# Substitutions in a nanobody against an IrrE-like protein

The target is an IrrE N-terminal-like domain-containing protein from Propionibacteriaceae.

Target sequence: MNPPNPWAWLRSRPCIDLVWGGLPAGWRGATDGRTIWIAEGLTQRERRSTLAHEITHIELGLLGPQPPVCEERVRVATARWLLPDIEDVVHVLADSTPQDAAVDLWVTDDMLQTRLAHLTDDERDHMRRHVCAAA

Starting nanobody, numbered sequentially: QGQLVESGGGLVQPGGSLRLSCADAGDGLDVHFYAWYRQAPGKERELVARIGIAGSKYYADFVKGRFTISRDNAKSTLYLQMNSLKPEDTAMYYCARIEIDDDPETYWGQGTRVTVSA

Structure prediction before any mutation:
């Protein structure tokens, strides 16, 4: 019911510092496991999704520069964390454009696309049943 | 500090209708998520309906098309139109503002009572 809360995760770990800025141009976030950096000028949805992504790096132990396959693992795990219930995603998408759905799911467009691109077999079967029932 | 003020509750016969209102003097209704919850005596508070920032709507299964959540941004008012009311809809109804910024919090109104009985 309540969306996942990366800010609460951060507050529960007082030994991890949050720093705004200090990143190379074009970077949204980074972490070395003790500090999380988040770029300035991000929207609230971008900040939330970026924080969750860096937390996922910490939770998976994938610190420092990562090859693309490991970054994809982080992106998928983050998307599944922020959008854990496919029913919520389906309900919002039935009522809105994908862009509006990302707003109402409180994630970035990219995060929503990642979630939809990595469904489990059970989730995929569930979505098929809903599409067939609506037709 | 913006306060949520519910109104529109009351006594109604089964099959009747009520329109609940929730005034919020805050940042505007399209800046936060808003919801209606209800709590019957001795039971846990449960979600009735939610409206997202972009306007998507969610309803609990027990609503089954009987209730409609809406908002009027010009009046800073959230609504719950309740039709075909049943005795099991008897509860205290609460408006909630869900702020999902850097420190997400849920803010509750004081509630408005709905009683459905003959």
């Amino acid at each position: 019911m309540n969306p996942p809360n990366p800010w609460a995760w951060l507050r529960s770990r007082p030994c991890i510092d949050l720093v705004w800025g200090g990143l190379p141009a074009g970077w949204r976030g980074a972490t070395d496991g003790r500090t999380i950096w988040i770029a300035e000028g991000l929207t609230q949805r971008e900040r939330r999704s970026t924080l969750a992504h860096e937390i996922t790096h910490i939770e998976l132990g994938l610190l420092g520069p990562q090859p693309p396959v490991c970054e994809e693992r982080v992106r998928v795990a983050t998307a599944r964390w922020l959008l854990p219930d496919i029913e919520d995603v389906v309900h919002v998408l039935a009522d809105s454009t994908p862009q509006d759905a990302a707003v109402d799911l409180w994630v970035t467009d990219d995060m929503l696309q990642t979630r939809l691109a990595h469904l489990t077999d059970d989730e995929r079967d569930h979505m098929r049943r809903h599409v067939c029932a609506a037709a | 500090q913006g306060q949520l003020v519910e109104s529109g509750g009351g006594l109604v016969q089964p099959g009747g209708s009520l329109r609940l209102s929730c005034a919020d003097a805050g940042d505007g209704l399209d800046v936060h998520f808003y919801a209606w919850y209800r709590q019957a005596p001795g039971k846990e508070r449960e979600l009735v309906a939610r409206i997202g920032i972009a306007g998507s709507k969610y309803y609990a299964d027990f609503v089954k098309g009987r209730f409609t959540i809406s908002r009027d941004n010009a009046k800073s008012t959230l609504y719950l139109q309740m039709n075909s009311l049943k005795p099991e809809d008897t509860a205290m109804y609460y408006c909630a503002r869900i702020e999902i910024d850097d420190d997400p919090e849920t803010y509750w109104g004081q509630g408005t009572r709905v009683t459905v009985s003959a």

The structures and outcomes described here come from computed predictions rather than measurements.

## A54H/P104L

Q: Does A54H/P104L hurt the nanobody's binding?

A: Yes, predicted binding falls sharply, so the starting design remains the baseline. Ala54 in CDR2 rests against target Asp100 and Val103, while Pro104 in CDR3 meets target Asn5. The larger replacements may fit poorly, but no reliable complex emerges to show this.

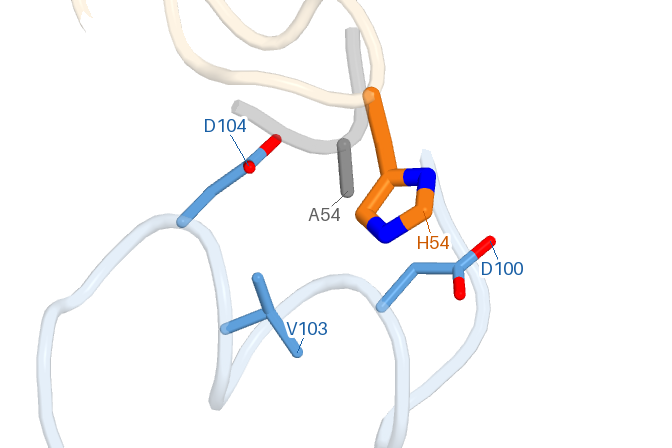
A54H beside target Asp100, Val103 and Asp104, with the old side chain gray, the new one orange and target residues blue. Dashes in these pictures mark polar contacts in a single prediction; the description keeps to bonds found in a majority of the models.

## S56E

Q: What happens to binding if we go with S56E?

A: It is predicted to get much weaker. Ser56 in CDR2 hydrogen-bonds to target Asp104 through both backbone and side chain. The variant cannot be placed reliably, plausibly because glutamate removes the hydroxyl and brings like charges together.

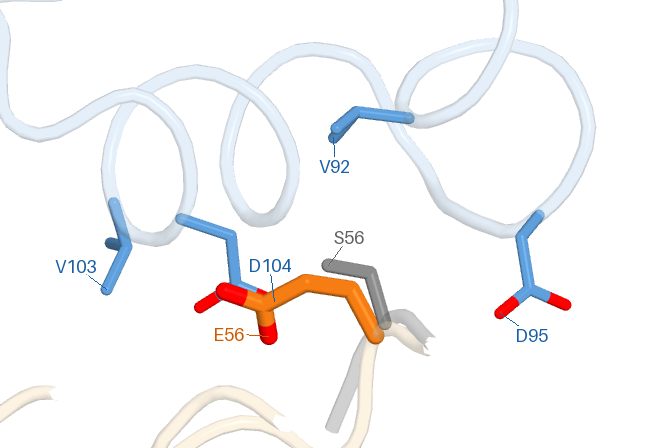
S56E overlaid on the baseline pose, near target Val92, Asp95 and Asp104.

## F33W/I53E/I100Y/D103Y

Q: Is F33W/I53E/I100Y/D103Y an upgrade?

A: No, a large predicted downgrade. Binder Phe33, Ile53 and Ile100 all lie against target Trp106, and binder Asp103 pairs with target Arg11. Adding bulk and charge to that hydrophobic cluster may be costly, as may losing the salt bridge, but the new binding mode is uncertain.

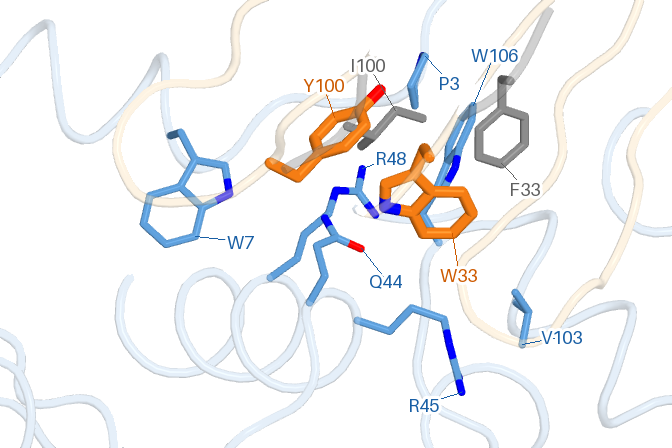
I100Y and F33W, with target residues including Pro3, Val103 and Trp106.

## G52D/A54G/K57R/P104Q

Q: What does G52D/A54G/K57R/P104Q do to binding?

A: It greatly weakens predicted binding, leaving no dependable arrangement of the chains. G52D puts an acid near target Asp104, and A54G removes a methyl group beside target Val103. Either could matter, as could the other two substitutions.

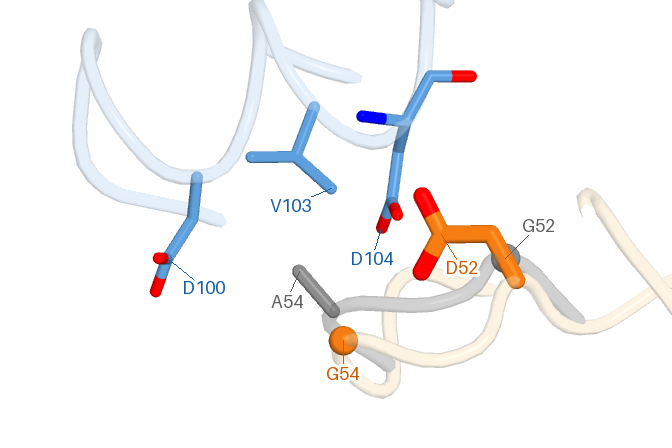
A54G and G52D overlaid on the baseline pose, with target Asp100, Val103 and Asp104.

## I100L/D102E

Q: Does I100L/D102E hurt binding?

A: No, it is predicted to help, and this design becomes the baseline. In CDR3, Leu100 still contacts target Pro3 and Trp106, adding a backbone hydrogen bond to the latter. Binder Glu102 retains the contact with target Trp7 and the salt bridge to Arg47, and gains a backbone hydrogen bond to Arg11. Together, these conservative substitutions may seat the loop better.

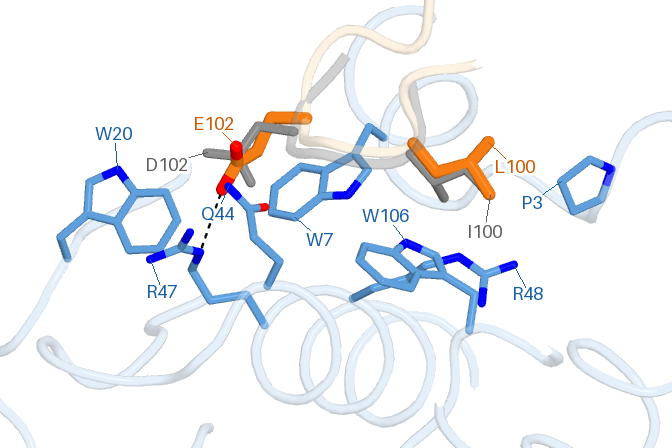
D102E and I100L among target Pro3, Trp7, Arg47 and Trp106.

## R50Q/Y58F

Q: What happens to binding if we go with R50Q/Y58F?

A: Modelled binding gets weaker. In CDR2, Gln50 gains a hydrogen bond to the backbone of target Met1, and Phe58 settles against target Met1, Asp88, His91 and Val92. These added contacts do not explain the decline.

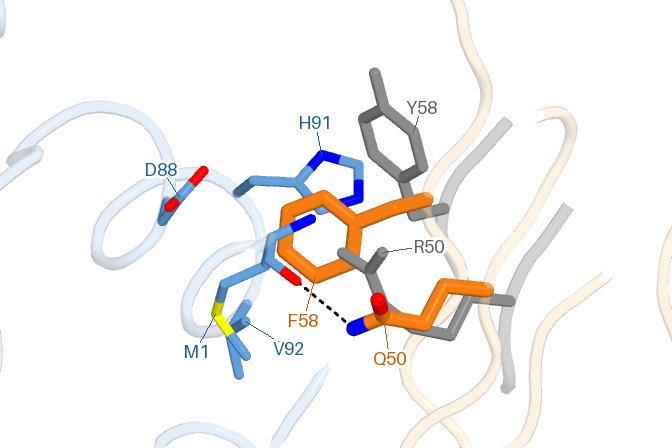
Y58F and R50Q beside target Met1, Asp88, His91 and Val92.

## F33Y

Q: Is F33Y an upgrade?

A: No, a steep predicted downgrade. Phe33 in CDR1 lies against target Asp104 and Trp106, whereas the tyrosine variant has no trustworthy placement. This baseline may be unable to accommodate the added hydroxyl.

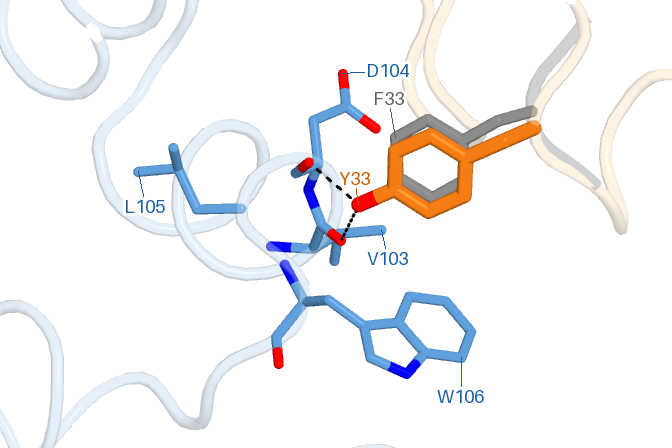
F33Y near target Val103, Asp104, Leu105 and Trp106.

## Y58F

Q: What does Y58F alone do to binding?

A: Nothing notable; predicted binding holds steady, and the baseline keeps Tyr58. Either ring only grazes target His91, suggesting that the hydroxyl matters little here.

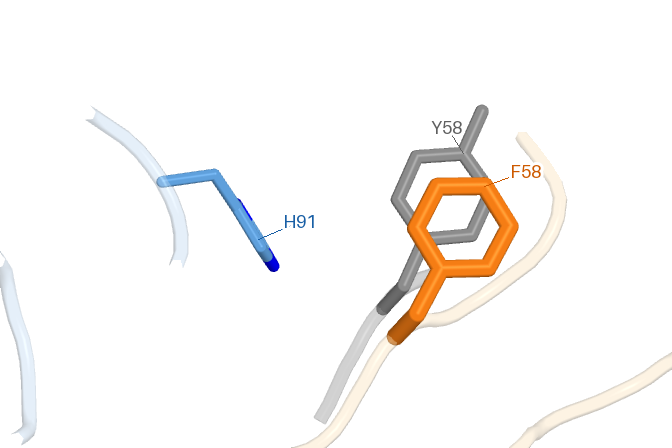
Y58F beside target His91.

## G52L

Q: Does G52L hurt binding?

A: Yes, it hurts computed binding. Leu52 presses against target Asp104, which glycine hardly reaches, but binder Phe33 loses its own contact there. Binder Pro104 also shifts from target Asn5 to Trp7. The leucine may be displacing its neighbours in this setting.

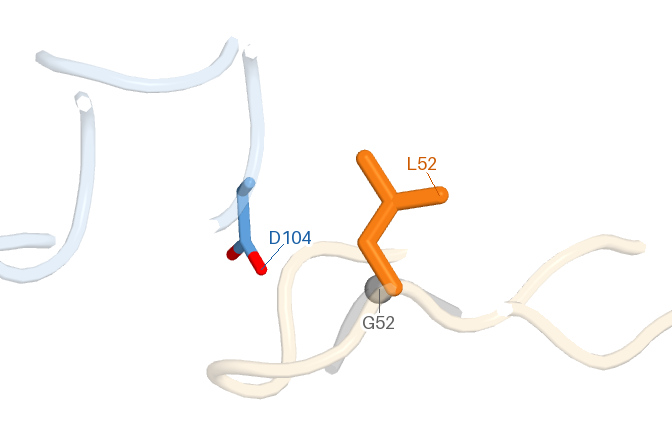
G52L beside target Asp104.

## E99V

Q: What happens to binding if we go with E99V?

A: It is predicted to improve, and Val99 joins the baseline. Neither residue at this CDR3 position makes lasting contact with the target, so the effect is probably indirect, through loop shape or charge. Binder Glu102 gains a hydrogen bond to target Gln44, while CDR3 packing against target Pro3 and Asn5 loosens.

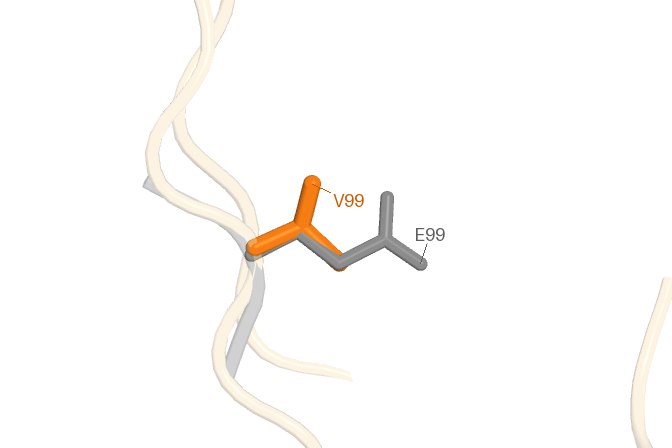
E99V, with no target residue close enough to draw.

## G52L/S56G/E102D/P104E

Q: Is G52L/S56G/E102D/P104E an upgrade?

A: No, a major predicted downgrade. Target Asp104 loses hydrogen bonds from the binder's Ser56 side chain and Gly55 backbone, and the shorter binder Asp102 gives up those to target Arg11 and Gln44. New salt bridges, from binder Glu104 to target Arg48 and binder Asp103 to target Arg11, apparently cannot compensate.

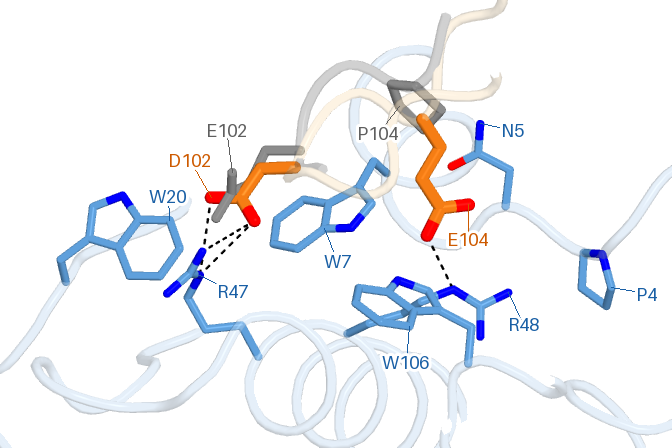
E102D and P104E, with target residues including Trp7, Arg47 and Arg48.

## F33Y/R50Q/G52L/Y58F

Q: What does F33Y/R50Q/G52L/Y58F do to binding?

A: It greatly strengthens predicted binding, and all four substitutions enter the baseline. Binder Tyr33 hydrogen-bonds to the backbone of target Asp104 and reaches Met1 and Pro3, while binder Leu52 also leans on Asp104. Binder Gln50 bonds to the backbone of target Met1, and binder Phe58 covers target Met1, Asp88, His91 and Val92. CDR3 loses its backbone bonds to target Trp106 and Arg11 but regains packing against Pro3 and Asn5.

In smaller steps, these substitutions are neutral or harmful, so they may depend on one another for fit. Those earlier designs also lack Val99, which could contribute.

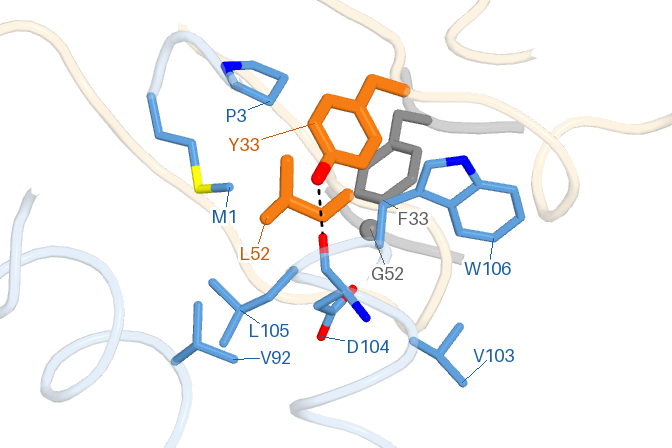
F33Y and G52L among target Met1, Pro3, Asp104 and Trp106.

## S56P

Q: Does S56P hurt binding?

A: Yes, predicted binding suffers badly. Proline still lies against target Val92 and Asp104, but has neither a hydroxyl nor a backbone NH to donate. The hydrogen bonds from binder positions 55 and 56 to Asp104 disappear, which likely explains the drop.

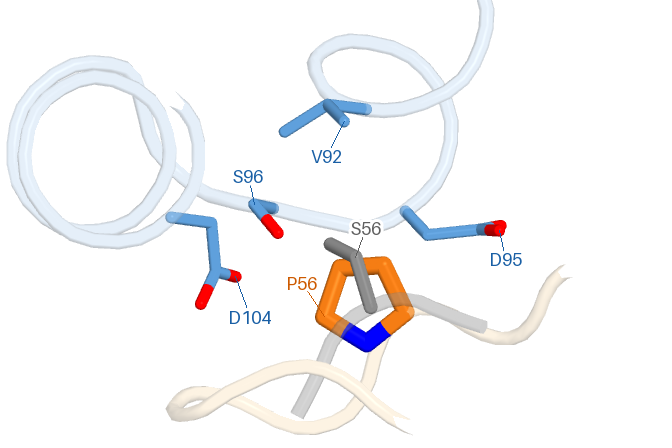
S56P near target Val92, Asp95, Ser96 and Asp104.

## G55N/L100I

Q: What happens to binding if we go with G55N/L100I?

A: It is expected to get much weaker. Asn55 lacks glycine's backbone hydrogen bond to target Asp104, and binder Tyr33 and Pro104 lose packing. Ile100 keeps leucine's contacts and adds a backbone bond to target Trp106. The CDR2 turn may need glycine's flexibility, although this design does not separate the two substitutions.

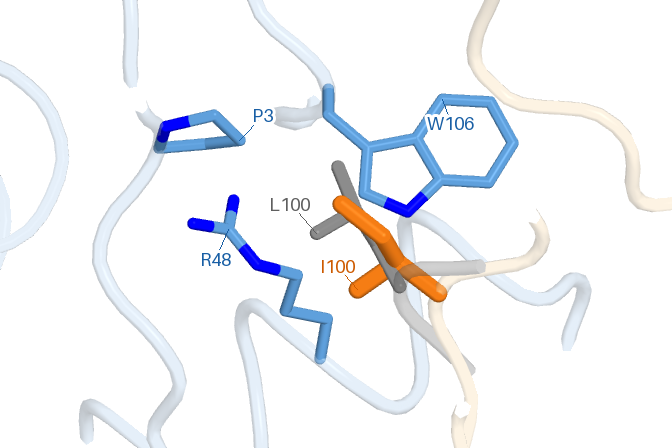
L100I beside target Pro3, Arg48 and Trp106.

## Q50L/A54K/G55N/E102Y

Q: Is Q50L/A54K/G55N/E102Y an upgrade?

A: No, a predicted downgrade. Binder Lys54 keeps alanine's contacts on an acidic patch, but Leu50 drops the hydrogen bond to target Met1, and Asn55 again loses the one to target Asp104. Binder Tyr102 only rests against target Arg47, whose salt bridge passes to binder Asp101. The lost polar contacts may outweigh the gains.

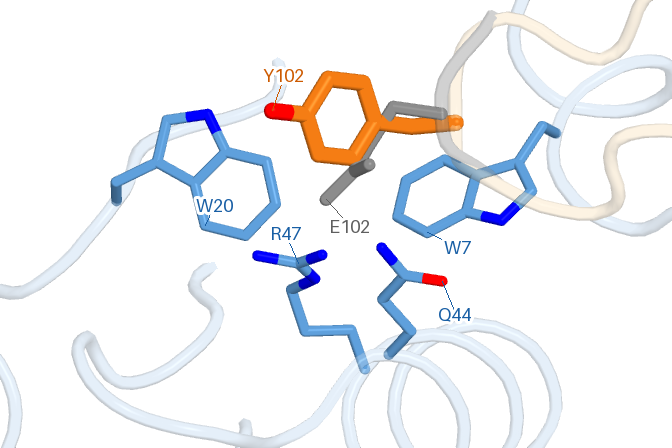
E102Y among target Trp7, Trp20, Gln44 and Arg47.

## F33Y/R50Q/G52L/Y58F/E99V/I100L/D102E

The best design carries these substitutions and is predicted to bind far better than the start, with a confidently modelled interface.

Final sequence: QGQLVESGGGLVQPGGSLRLSCADAGDGLDVHYYAWYRQAPGKERELVAQILIAGSKFYADFVKGRFTISRDNAKSTLYLQMNSLKPEDTAMYYCARIVLDEDPETYWGQGTRVTVSA

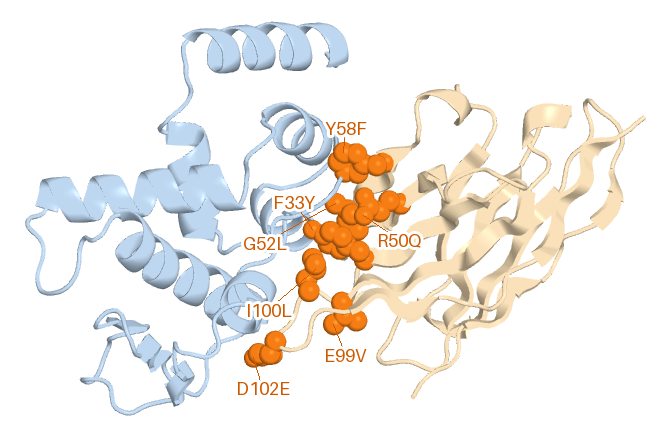
The final complex, with the target pale blue, the binder pale orange and side chains that differ from the start as orange spheres.

The predictions favor a binder built around target Asp104, which takes backbone hydrogen bonds from binder Ile53, Ala54, Gly55 and Ser56, plus one from the serine hydroxyl. Hydrophobic binder Ile53 and Leu100 cover target Trp106. A long acidic side chain at binder 102 suits target Arg47 and Gln44, and valine is preferred to glutamate at binder 99.

Toward target Met1 and Asp104, the predictions favor a set introduced together: a hydrogen-bonding aromatic at binder 33, an amide at 50, leucine at 52 and phenylalanine at 58. They disfavor replacing binder Ser56, and designs that replace Gly55 or add acids to that turn also fare poorly. Extra contacts alone do not guarantee better predicted binding.